Interviewer: The target is a DUF4404 family protein from Chromatiales: MPTTSREEMEALLAKLRREVADAGELSASQRARIDALQAQIEDRVAAADDQHAETLREQLREHIDEFQRSHPTMTLVLGRILDHLNKMGI

The starting minibinder is: MSKKEEEQVLDLRNKAYIAYVKLEDEGKFSKKEIAEKVEEFGKEYAKKNGLSEEVFKAAMKAHNEDMANQ

This is the structural model for those sequences.
Amino acid sequence: MPTTSREEMEALLAKLRREVADAGELSASQRARIDALQAQIEDRVAAADDQHAETLREQLREHIDEFQRSHPTMTLVLGRILDHLNKMGI
Amino acid sequence: MSKKEEEQVLDLRNKAYIAYVKLEDEGKFSKKEIAEKVEEFGKEYAKKNGLSEEVFKAAMKAHNEDMANQ
């Protein structure tokens, strides 16, 4: 059966959760911000609400910039999530 | 490469990464086995969607660079 865009996003979010759980050298503040970002992505996908869509993309780009050197796998996943959100139009 | 072809490259790059993640999550395959399965997925995706050889090669190169850099 073909994979839906929602199922694809769920796979990426599960990967992000695993990378965050396995990450070294994340402060409590950084973990809280990433957890909040994950919740916002999940809410956006579930609700299909476009009211905060550009703010969410901006936050993803900021997190990618922040973690690009220290957490390359996590930022790879964040980049794939950003690309997927763009394709979904949400 | 045209704008359409650039979009196709990004699409296959994304699909390849999702395939990798799903196979990794299954926990049944070595890294080498996953890479082989993702390559086969890419070939079938390219055939089914009529992607040019140039697009296919660029997308899989980008995917393999992603794997090397994570």

Designer: All structures and binding effects here are computational predictions, with no experimental measurements behind them.

Interviewer: Does D66P, in the binder's third helix, improve recognition of the target?

Designer: No, predicted recognition worsens sharply. D66 rests against target L76 and forms a salt bridge with target R80; with proline, no reliable pose emerges. Proline removes the charge and may also distort the helix.

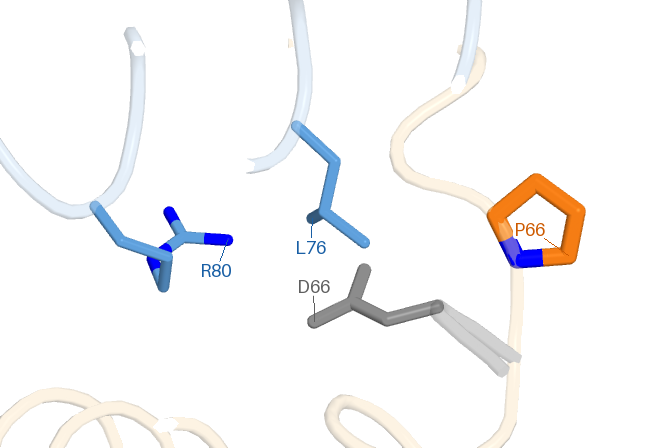
D66P overlaid on the earlier pose near target L76 and R80, with the old side chain gray, the new one orange and target residues blue. Dashes in these pictures mark polar contacts in a single prediction; the discussion ignores those that don't recur across predictions.

Interviewer: Does I18S, in the first helix, enhance affinity over the baseline?

Designer: No, expected affinity is greatly diminished. I18 nestles against target E8 and L12, whereas the serine variant has no dependable placement. Small, polar serine probably leaves that leucine uncovered.

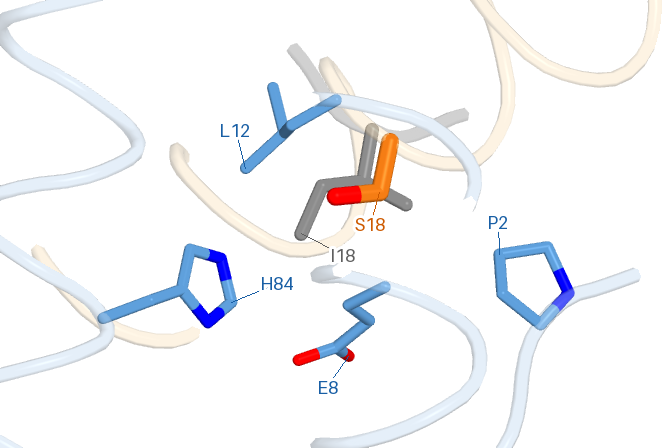
I18S with target P2, E8, L12 and H84.

Interviewer: Suppose I say D11K with M67F would impair recognition. True?

Designer: True, and severely, in the prediction. D11 pairs with target K87, while M67 only grazes target L76. After both replacements the pose is uncertain. Lysine facing lysine could repel, but I can't separate that from the phenylalanine's effect.

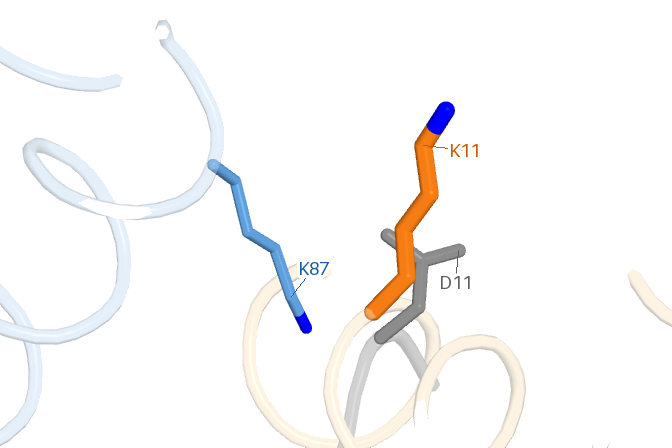
D11K with target K87.

Interviewer: Is complex formation favored or disfavored by K15H?

Designer: Strongly disfavored, the model says. The binder's K15 makes a salt bridge with target E8; histidine just brushes target E8 and K87. Shorter and mostly neutral, it seems unable to sustain the pairing.

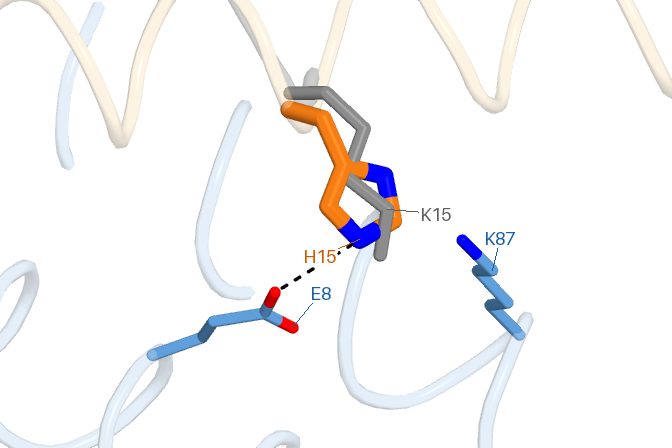
K15H with target E8 and K87.

Interviewer: Does Y17F give better recognition?

Designer: No, computed recognition worsens. Either ring lies against target L12, L76, V77 and R80. The chemical difference is tyrosine's hydroxyl, but the contacts don't reveal why it helps.

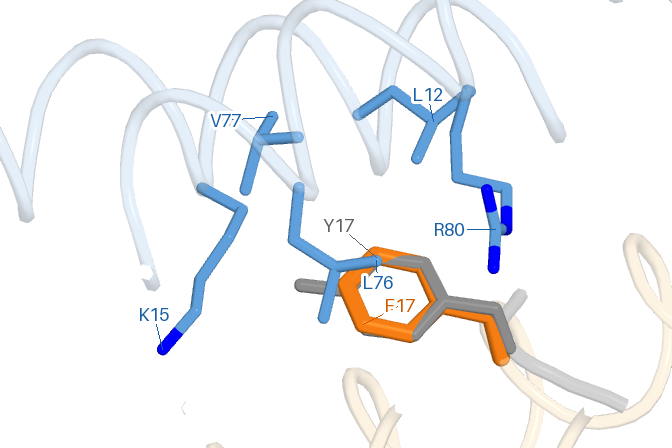
Y17F with target L12, K15, L76, V77 and R80.

Interviewer: Does the R13W variant show higher affinity than the baseline?

Designer: No, far lower predicted affinity. R13 sits near target R80, so removing a like charge might seem helpful, yet tryptophan leaves the binding pose unresolved. Its rigid bulk may fit poorly where arginine can bend.

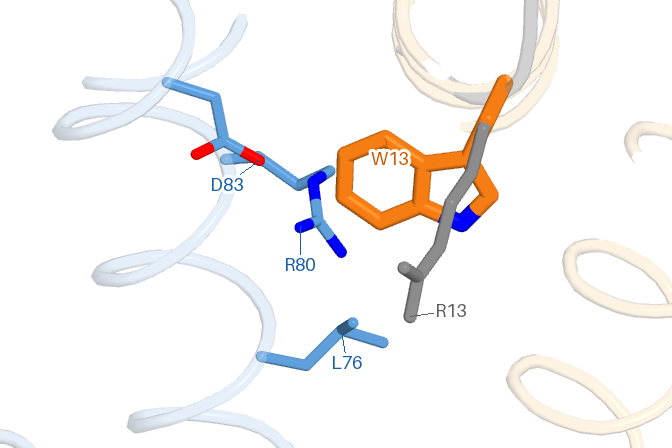
R13W overlaid on the earlier pose near target L76, R80 and D83.

Interviewer: Would it be true to say N69H impairs recognition?

Designer: Not true; modelled recognition stays about steady. Near the end of the third helix, asparagine and histidine both merely skim target P72. Binder D25 gains packing against target R18, without evident benefit. The baseline keeps N69.

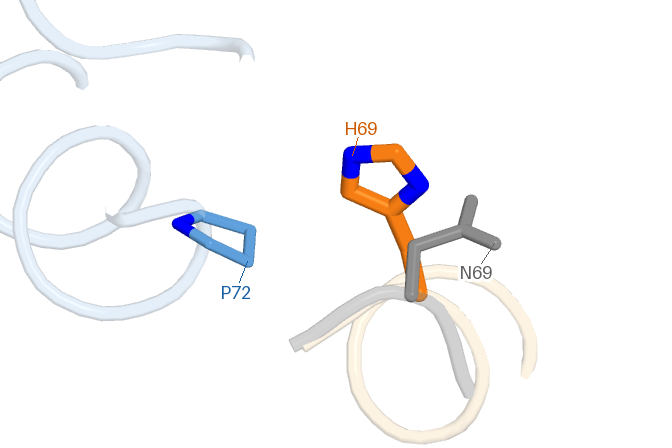
N69H with target P72.

Interviewer: Does E24I favor or disfavor the complex?

Designer: It heavily disfavors the predicted complex. E24, on the first helix, forms a salt bridge with the target's K15. Isoleucine offers that lysine no charge, which may be why no convincing pose remains.

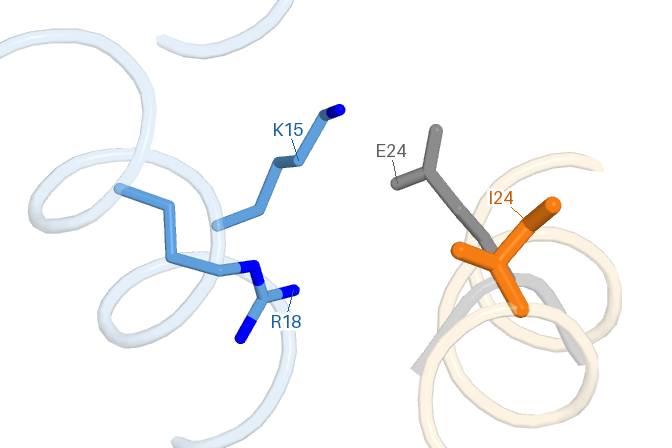
E24I with target K15 and R18.

Interviewer: Is recognition improved by I18K?

Designer: No, it is predicted to be much worse. Isoleucine's fit against target E8 and L12 gives way to an uncertain pose. Lysine could in principle pair with the glutamate, but this spot appears to need a compact hydrophobic group.

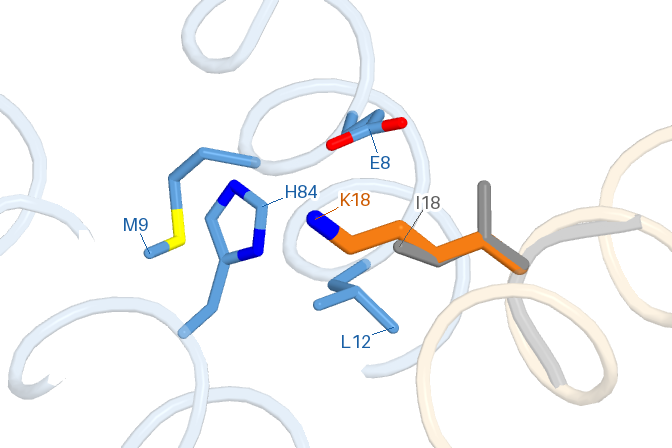
I18K overlaid on the earlier pose near target E8, M9, L12 and H84.

Interviewer: Is affinity enhanced by D66N?

Designer: No, computed affinity falls steeply. Asparagine is about aspartate's size but cannot form the salt bridge to target R80, and the model finds no trustworthy arrangement. Taken with D66P, this suggests the negative charge matters.

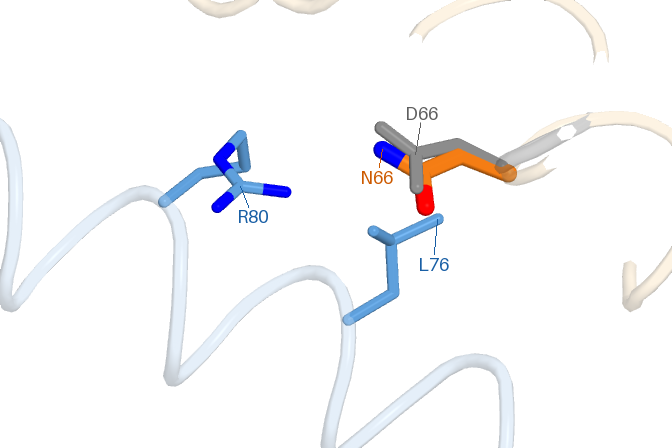
D66N overlaid on the earlier pose near target L76 and R80.

Interviewer: N14A together with M67K would impair recognition: true or not?

Designer: True, a large predicted loss. N14 hydrogen-bonds to target R80, and M67 lightly touches target L76; the variant has no settled pose. Alanine cannot make that side-chain bond, and lysine adds charge near a leucine. Either could be responsible.

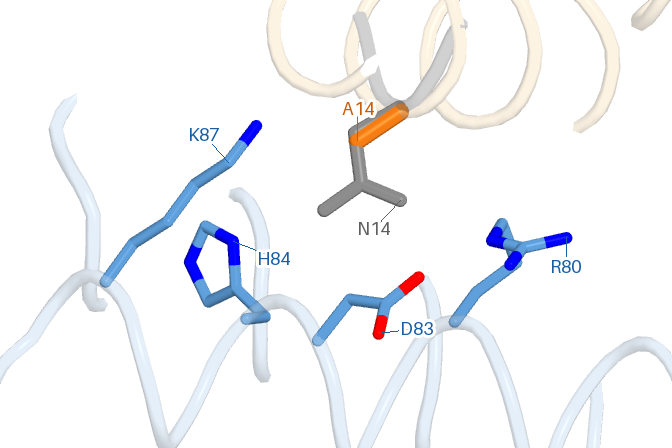
N14A overlaid on the earlier pose near target R80, D83, H84 and K87.

Interviewer: Which way does D25A move complex formation?

Designer: Formation is favored in the prediction, and this becomes the baseline. The first-helix salt bridge from D25 to target R18 shrinks to a faint touch, and binder N14 loses its hydrogen bond to target R80. Those losses don't explain the gain, though alanine's preference for helices might contribute.

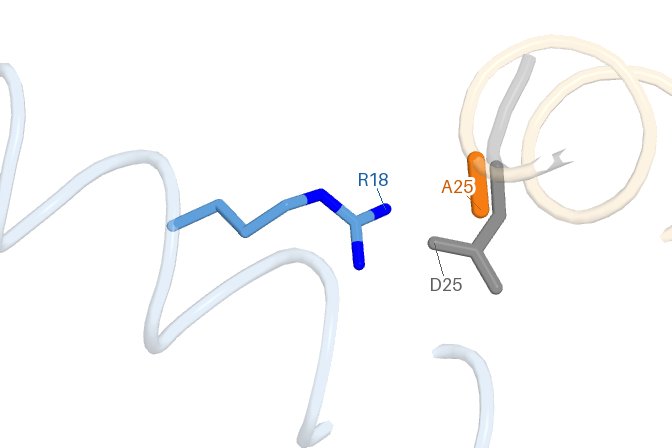
D25A with target R18.

Interviewer: Do K22R and E24P together improve recognition?

Designer: No, modelled recognition deteriorates badly. In this baseline, K22 leans on target A11 and E24 pairs with target K15. The variant cannot be placed reliably. Proline removes that charge and may kink the helix, but arginine's share is unknown.

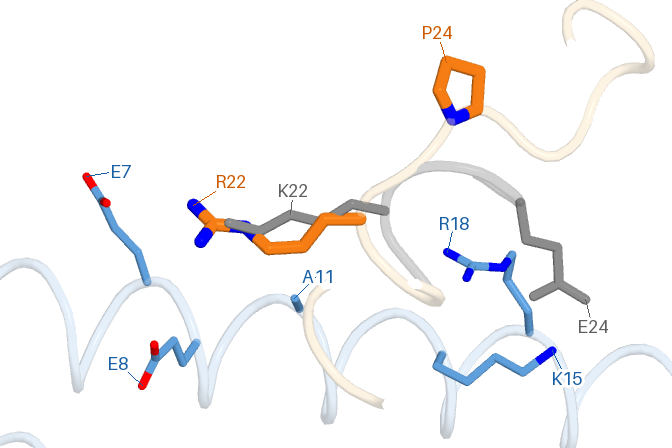
K22R and E24P with target E7, E8, A11, K15 and R18.

Interviewer: Does I18L with N69H enhance affinity over the baseline?

Designer: No, predicted affinity is diminished. Leucine still meets target E8 and L12, and position 69 still skims target P72. Since N69H alone made little difference on the earlier baseline, I suspect leucine's different branching fits less well.

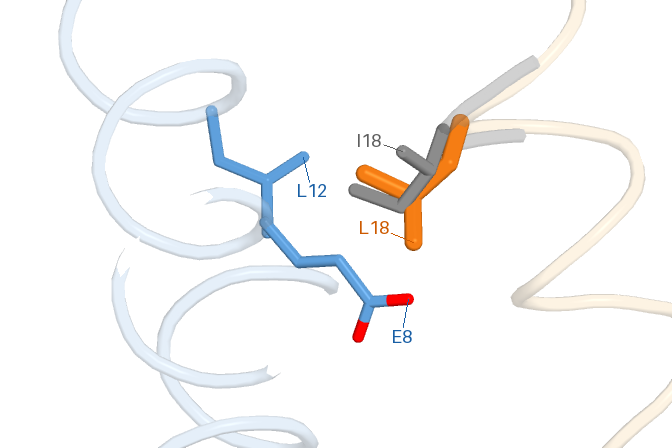
I18L with target E8 and L12.

Interviewer: Say I claim N14W would impair recognition. True?

Designer: True, it is expected to suffer greatly. N14 now only grazes target R80, D83 and K87. Tryptophan hydrogen-bonds to target E8 and presses against target E8, L12, R80 and H84. Binder E24 gains a salt bridge to target R18, but binder D66 loses its packing against target L76. The large ring may shift the binder unfavorably despite the added contacts.

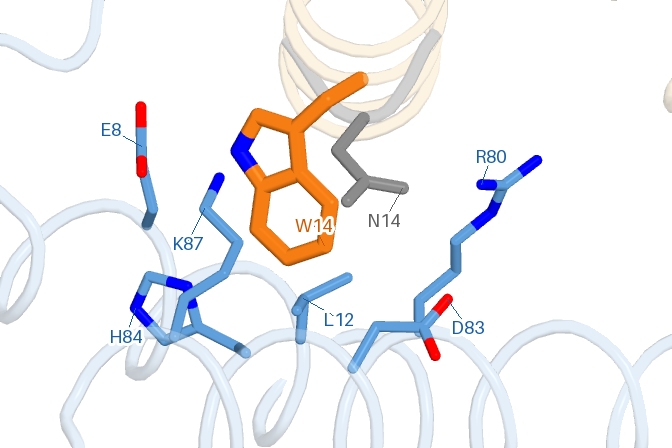
N14W with target E8, L12, R80, D83, H84 and K87.

Interviewer: Is the complex favored or disfavored by I18Y with Y20Q?

Designer: Strongly disfavored, by prediction. Tyrosine at 18 keeps target E8 but trades target L12 for A11. Y20's slight touch on target K15 becomes no lasting contact with glutamine. Losing L12 is a plausible cause, though this step doesn't isolate it.

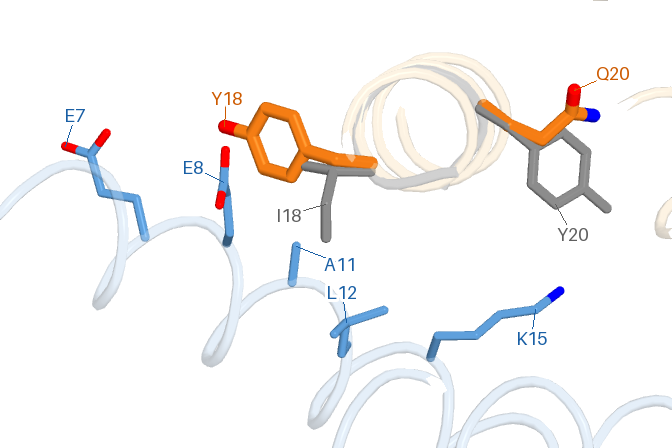
I18Y and Y20Q with target E7, E8, A11, L12 and K15.

Interviewer: Do N14Q and N69D confer better recognition?

Designer: Yes, predicted recognition improves, and both enter the baseline. Where N14 makes only glancing contacts, Q14 lies along target R80 and hydrogen-bonds to its backbone and to target H84. D69, like asparagine, hardly reaches target P72. Glutamine's extra reach without tryptophan's bulk is a likely explanation, but neither replacement is assessed alone.

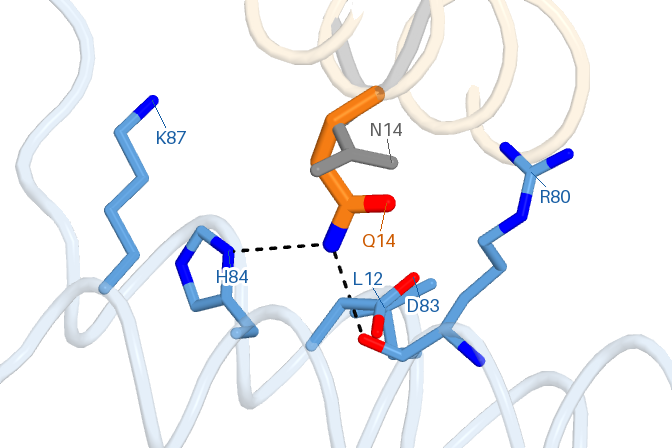
N14Q with target L12, R80, D83, H84 and K87.

Interviewer: Does the K22T variant show enhanced affinity over the baseline?

Designer: Yes, computed affinity is enhanced, so it is kept. Lysine rests on target A11, whereas threonine sits against M1 and P2 in the target's N-terminal loop. Binder I18 also gains contact with target P2. The shorter side chain may let that loop settle closer.

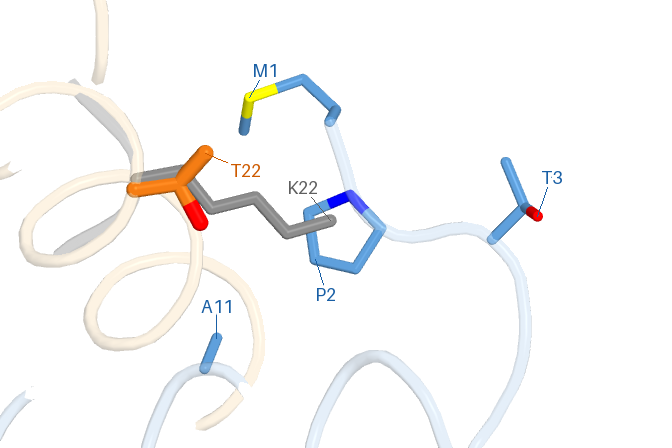
K22T with target M1, P2, T3 and A11.

Interviewer: Which design is best overall?

Designer: The one carrying N14Q, K22T, D25A and N69D, predicted to bind far better than the start: MSKKEEEQVLDLRQKAYIAYVTLEAEGKFSKKEIAEKVEEFGKEYAKKNGLSEEVFKAAMKAHNEDMADQ

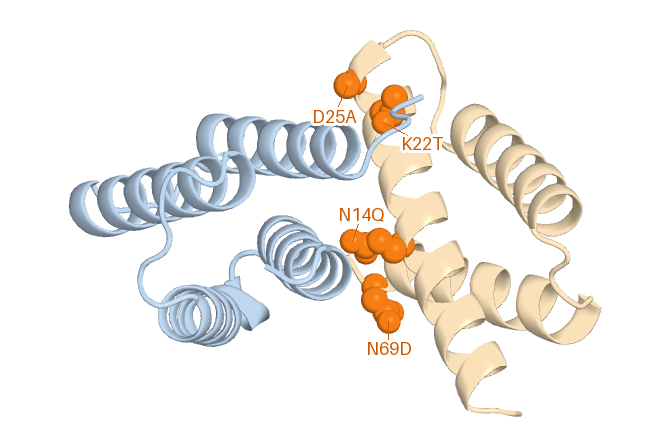
The whole final complex, with the target pale blue, the binder pale orange and side chains that differ from the start as orange spheres.

Interviewer: What does this target want from a binder?

Designer: The predictions favor a hydrophobic center on the binder's first helix: tyrosine at 17 against target L12, L76, V77 and R80, and isoleucine at 18 against target P2, E8 and L12. Beside it, binder V21 covers target A11 and K15, and compact T22 meets the target's N-terminal loop.

Around that, they favor complementary charges: binder K15 with target E8, binder E24 with target K15, binder D66 with target R80 and, less certainly, binder D11 with target K87. Glutamine appears to suit position 14, reaching target R80 and H84. Alanine is preferred to aspartate at 25, so not every salt bridge is worth keeping.

They argue against neutralizing positions 15, 24 or 66, putting proline in the contact helices, placing tryptophan at 13 or 14, and changing the size, shape or polarity of I18.